# Designing a minibinder for a CDGSH iron-binding protein

A phenylalanine on one of the target's strands offers its aromatic ring as a surface to pack against. The target is a bacterial iron-binding zinc finger CDGSH type domain-containing protein, and our starting design is a 76-residue minibinder. All structures and binding effects here are computed rather than measured, and may be mistaken.

Target sequence: MADVTIRMRPNGPFLVEGPFKLLDSQGREYKLDPAKPAYALCRCGHSAKRPFCDGAHKGCDFVSDEQVPVLE

Starting binder: GSSRPVEIYIFDGKSERELNRLARRHSHILRALRPRPQFMRAGNTYLVKFANIIVIFYSERMARRYFRMARRAAAQ

Folding the sequences together gives this model.
Amino acid sequence: MADVTIRMRPNGPFLVEGPFKLLDSQGREYKLDPAKPAYALCRCGHSAKRPFCDGAHKGCDFVSDEQVPVLE
Amino acid sequence: GSSRPVEIYIFDGKSERELNRLARRHSHILRALRPRPQFMRAGNTYLVKFANIIVIFYSERMARRYFRMARRAAAQ
């Protein structure tokens, strides 16, 4: 089975690699290009193409230092 | 549970009614598999992850409310 990985770029998007489905809150599926090896998803909240990254993290001076522990 | 592809849900709404609908959509997986949901902050986003499902939020309040519902459903 192919794995899905999610990495967080410093001051940038999630990078999601592998086979996954992307859905909105109503369960409607976004169309993804199967030839694309990875997708950049917005972490700053300001992309005009949300949930996809469009570079807005630079324009909003997005800073992210991801050291927060996972809470159970 | 069955082996399913990873599903990433984007919750960009502000309505509790919309949040409750999403939680209801996922309740069958939570009850069936009884996973341990995890909460994570990532920049200006928040993630709740369980089984094959990841939900990404742009509001901490909504994410934590969803997380509580997911934990309750998994503990039933």
């Amino acid at each position: 089975m192919a794995d899905v990985t999610i990495r967080m770029r410093p001051n940038g998007p999630f990078l999601v690699e592998g086979p996954f489905k992307l859905l909105d809150s109503q369960g409607r599926e976004y169309k993804l290009d199967p030839a694309k090896p990875a997708y950049a998803l917005c972490r700053c909240g300001h992309s005009a193409k949300r949930p996809f990254c469009d570079g807005a993290h630079k324009g909003c001076d997005f800073v992210s230092d991801e050291q927060v522990p996972v809470l159970e | 549970g069955s082996s399913r592809p990873v599903e990433i849900y984007i919750f960009d709404g502000k309505s509790e009614r919309e949040l409750n609908r999403l939680a209801r959509r996922h309740s069958h997986i939570l009850r069936a598999l009884r996973p341990r949901p995890q909460f994570m902050r990532a920049g200006n986003t928040y993630l709740v992850k369980f089984a094959n499902i990841i939900v990404i939020f742009y509001s901490e309040r909504m994410a934590r409310r969803y997380f509580r519902m997911a934990r309750r459903a998994a503990a039933q």

Each candidate makes mutations in the incumbent, the best binder design so far.

## 1. P5→E/Y9→N/T45→Y

Binder P5 touches target K21, Y9 touches target L23, and T45 lies against target F14 and R43. What does replacing all three do?

It gives a poorer predicted binder. The replacements keep those partners, but the pose shifts and binder D12 loses its salt bridge to target R50, a plausible cost.

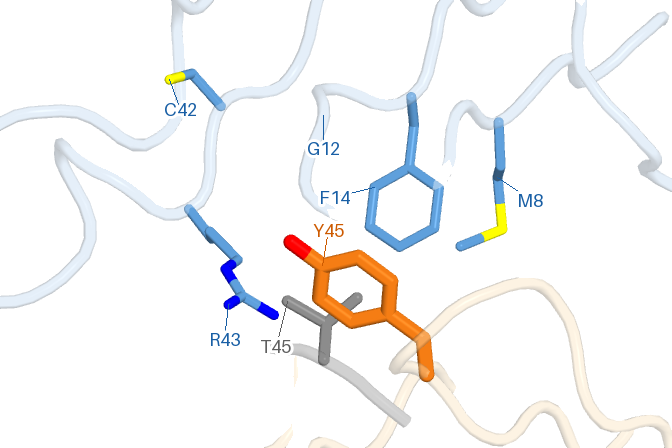
T45→Y near target F14 and R43, with the old side chain gray, the new one orange and target residues blue. The close-ups each come from a single predicted structure, whose polar contacts are dashed; the text goes by what most predictions agree on, which may be fewer bonds.

## 2. A42→S

Binder A42, on strand 2, rests against target F14. Is a hydroxyl welcome here?

Yes, this is a better predicted binder and becomes the incumbent. Serine keeps the ring contact and hydrogen-bonds to target R43 and E66, apparently satisfying polar neighbours while adding little bulk.

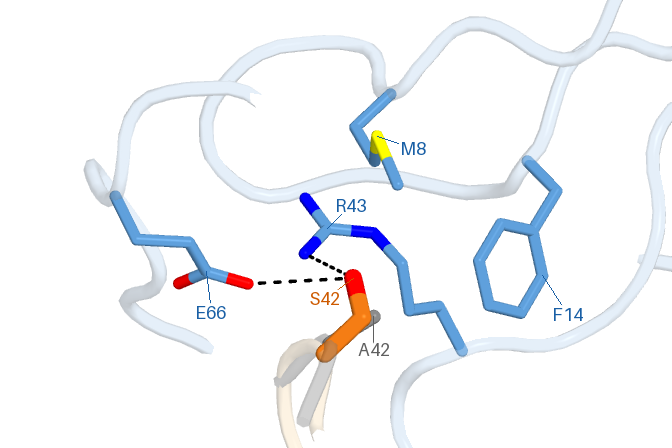
A42→S beside target F14, R43 and E66.

## 3. P5→R/F11→W/D12→Y

Binder P5 grazes target K21, F11 meets target S25, and D12 pairs with target R50. How do larger side chains fare?

The candidate is a poorer predicted binder. Arginine reaches target P19 and tryptophan stays on target S25. Tyrosine touches target R50 without a salt bridge, so the missing charge may matter.

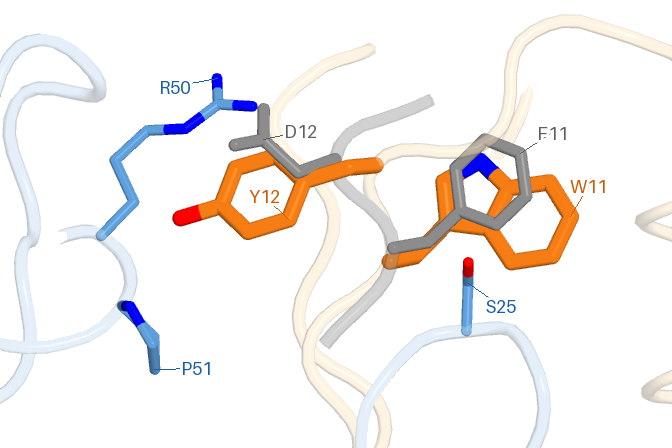
D12→Y and F11→W near target S25, R50 and P51.

## 4. Q38→R/S42→A/I54→V

Binder Q38 contacts target L71, S42 bonds to target R43 and E66, and I54 brushes target I6. Which way does this combination go?

A poorer predicted binder results. Arginine and valine keep similar contacts, while alanine meets target M8 and F14 but cannot make serine's hydrogen bonds. Given candidate 2, that is the likely cause.

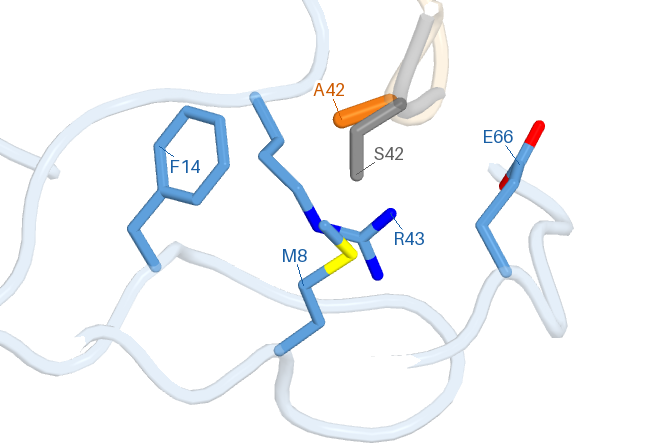
S42→A among target M8, F14, R43 and E66.

## 5. I10→F/E18→D/T45→K

Binder I10 nestles against target L22 and P51, with backbone bonds to target L23 and S25. Binder E18 bonds to target S25, and T45 touches target F14 and R43. What happens when their shapes change?

We get a far poorer predicted binder. Lysine gains a bond to target R43's backbone, but phenylalanine loses target L22 and S25, and the shorter aspartate hardly reaches that serine. Disrupted strand pairing may contribute.

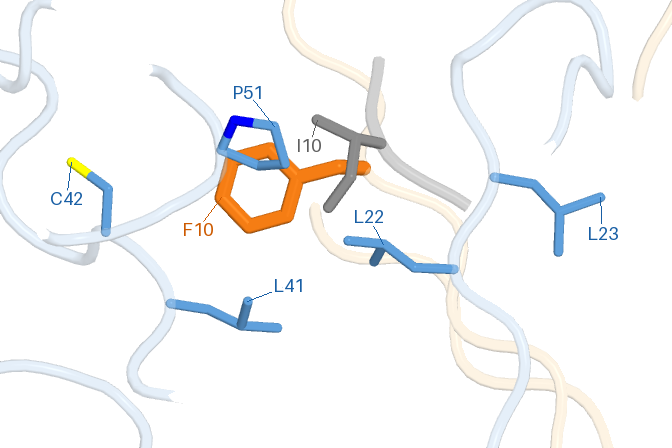
I10→F near target L22, L23 and P51.

## 6. L22→Q

The binder's L22, on helix 1, leans on target S25. Would a polar side chain suit that serine?

Glutamine makes a poorer predicted binder. It only skims target D24 and S25, and binder R25 leaves target G27. Leucine's packing seems more useful than an amide without a partner.

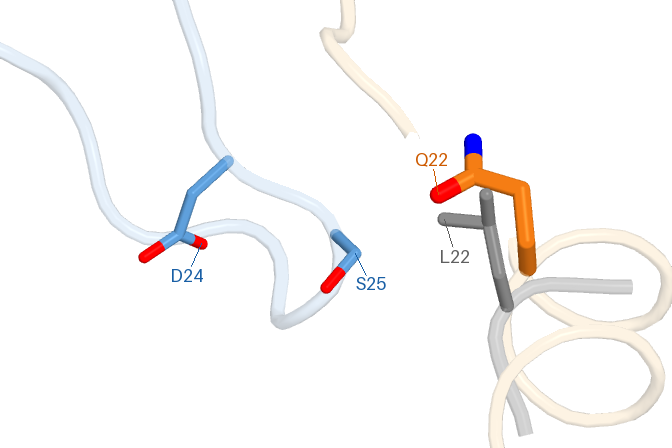
Binder L22→Q beside target D24 and S25.

## 7. Q38→L/N44→G/Y58→N

Binder Q38 touches target L71. In the loops, N44 bonds to the target backbone at R43 and C44, while Y58 bonds there at C42 and covers target G45 and R50. What follows from exchanging them?

This is a poorer predicted binder. Leucine loses steady contact, glycine retains only the backbone bond to target R43, and asparagine scarcely reaches the target. Any of these losses could contribute.

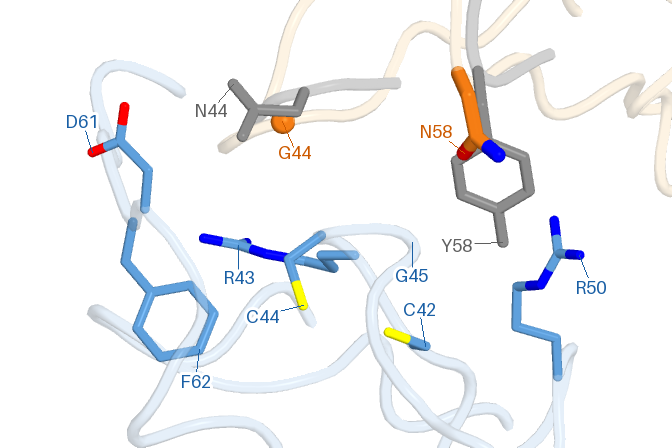
Y58→N and N44→G around target C42, R43, C44 and R50.

## 8. V6→P/F39→H/E60→Q

Binder V6 touches target V4 and F20 and shares a backbone bond with target K21. Binder F39 grazes target L71, and E60 has no steady partner. Do these mutations help or hurt?

They yield a better predicted binder, and all three carry forward. Proline loses only target F20, histidine packs against target E72 with a backbone bond, and glutamine brushes that same glutamate. A stiffer loop and a hold on the target's tail may both help.

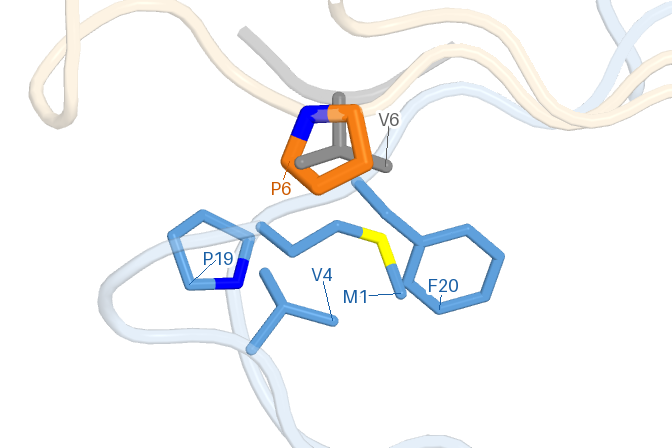
V6→P near target V4, P19 and F20.

## 9. Y9→D/H39→M/Q60→L

Binder Y9 lies on target L23, while H39 holds target E72 and Q60 skims it. What should we expect from these replacements?

The result is a far poorer predicted binder. It cannot be placed reliably on the target, so contacts offer no explanation.

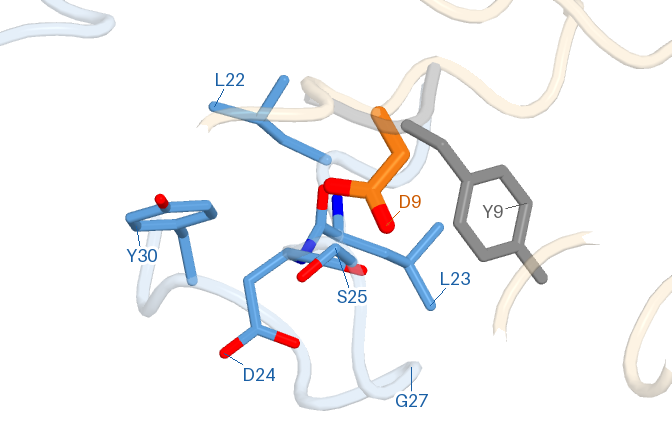
Y9→D near target L23 and Y30, with the variant laid onto the earlier design's pose.

## 10. S2→P/L19→A/R36→K

Binder S2 and R36 sit in loops and L19 in helix 1, none in steady contact with the target. Can they matter?

They can: this better predicted binder becomes the incumbent. The new residues make no steady contacts either, leaving the gain unexplained.

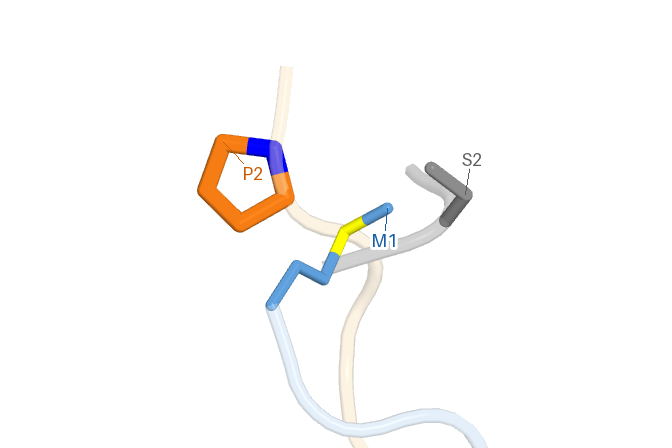
S2→P with target M1, the old binder laid onto the new pose.

## 11. E18→A/H39→F/A51→G

Binder E18 bonds to target S25 and H39 to target E72, while A51 has no steady partner. How does a less polar set perform?

It is a poorer predicted binder. None of the replacements holds the target, and binder R41 loses its backbone bond to target V70. Weaker anchoring at the target's serine and tail probably contributes.

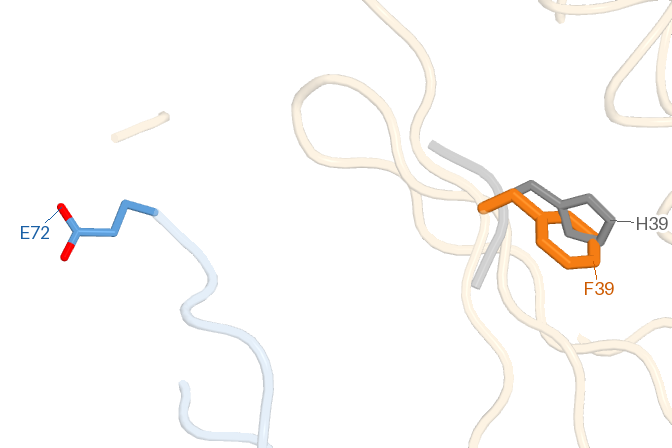
H39→F beside target E72.

## 12. R25→Q/H39→R/Y58→T

Binder R25, H39 and Y58 bond to the target backbone at Q26, E72 and C42, respectively. Does a set that puts arginine beside the glutamate pay off?

Overall, it makes a poorer predicted binder. Arginine adds a salt bridge to target E72, but glutamine and threonine make only glancing contacts, and binder D12 lets go of target R50. Those losses seem to outweigh the gain.

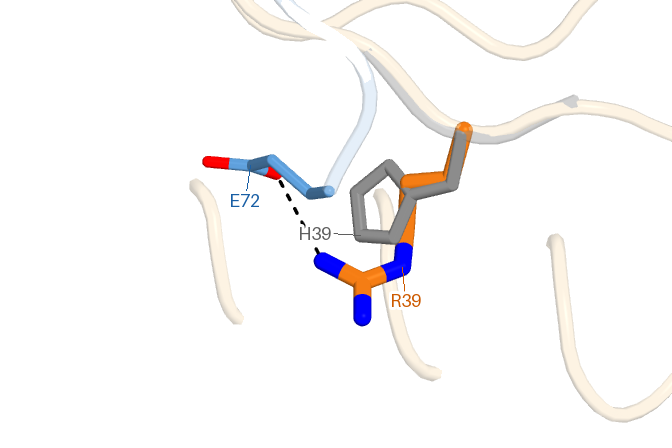
H39→R beside target E72.

## 13. P6→V

Binder P6 touches target V4 and bonds to target K21's backbone. What if valine returns on its own?

That one mutation gives a far poorer predicted binder. Valine regains target F20, yet binder H39 loses target E72 and binder M40 loses target V70. Proline's rigidity may indirectly favor a pose that engages the tail.

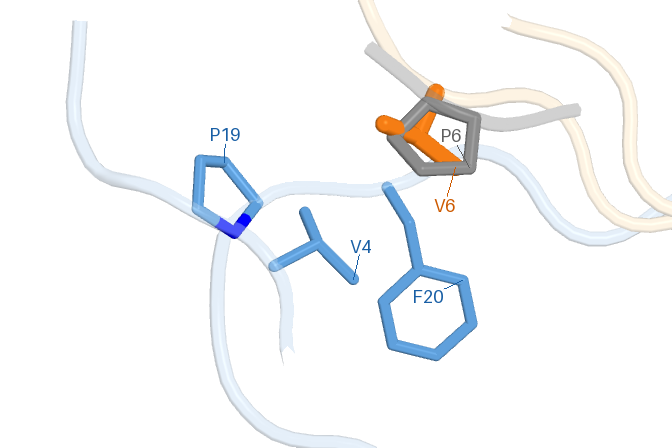
P6→V near target V4, P19 and F20.

## 14. G43→Q

Binder G43, in the loop after strand 2, bonds through its backbone to target E66. Is a side chain useful here?

With glutamine, the design is a far poorer predicted binder. It touches target R43 and bonds to target C44's backbone, but the bond to target E66 disappears, as does binder H39's hold on target E72. The loop may need glycine's small size or flexibility.

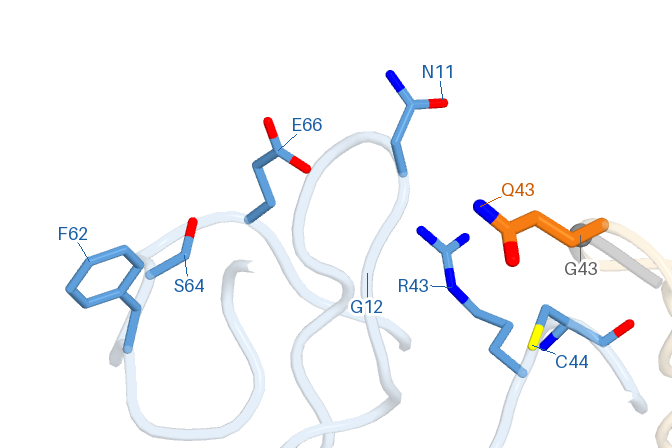
G43→Q among target R43, C44, F62 and E66.

## 15. P6→A/R41→Q/G43→A

Binder P6 touches target V4, and G43 bonds to target E66. Binder R41 pairs with target V70's backbone and forms a salt bridge with target E72. What do two alanines and a neutral amide bring?

They produce a far poorer predicted binder. Binder A6 keeps proline's contacts, but A43 trades target E66 for F62, and binder Q41 merely brushes target E66. Release of the tail is a plausible cause, though no single mutation can be blamed.

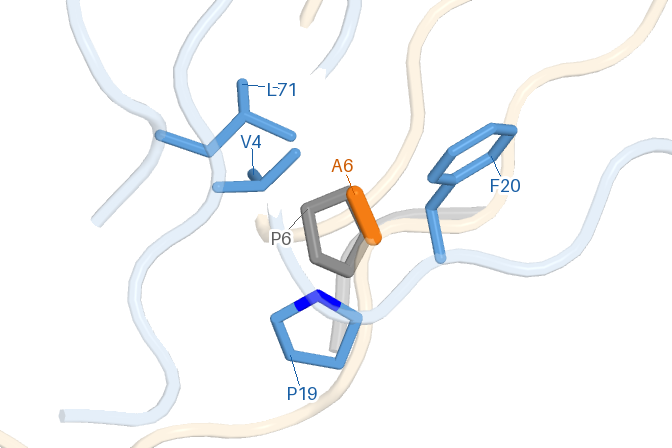
P6→A near target V4, F20 and L71.

## 16. E7→Y/D12→E/R41→K

Binder E7 lies on target K21 and L23, D12 pairs with target R50, and R41 grips target V70 and E72. With two of the mutations preserving charge, what happens?

The candidate is a far poorer predicted binder. Tyrosine and glutamate keep the old partners, but lysine only grazes target E66, and binder E18 loses target S25. The tail may need arginine's reach and shape as well as its charge.

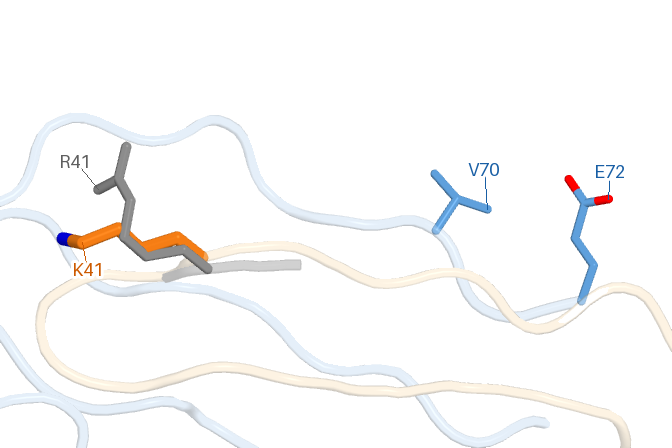
R41→K beside target V70 and E72.

## The resulting design

Candidate 10 is the overall best, a far better predicted binder than the start. It carries S2→P/V6→P/L19→A/R36→K/F39→H/A42→S/E60→Q.

Final binder: GPSRPPEIYIFDGKSEREANRLARRHSHILRALRPKPQHMRSGNTYLVKFANIIVIFYSQRMARRYFRMARRAAAQ

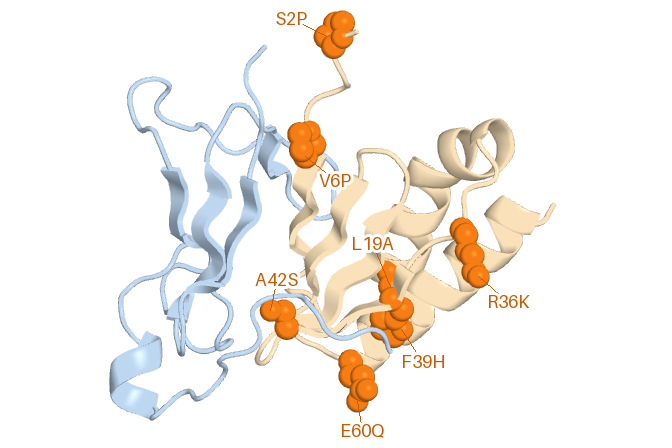
The final complex, with the target pale blue, the binder pale orange and side chains that differ from the start as orange spheres.

So what does this target want? The predictions favor backbone pairing between binder positions 6 to 10 and target K21 to S25, with proline at binder position 6 and the hydrophobic I8 and I10 against target L22. Binder T45, L47 and I56 cover target F14, with a small hydroxyl at binder position 42 reaching target R43. Binder H39, M40 and R41 hold the target's tail, while G43, N44 and the aromatic Y58 meet its loops. An acidic binder residue at 12 complements target R50, and binder E18 and L22 support target S25.

The predictions argue against valine at binder position 6 and glutamine at 22 or 43. Less directly, since those mutations came in groups, they discourage shrinking binder Y58 or replacing binder R41. A new local contact seldom appears to be worth losing an anchor elsewhere.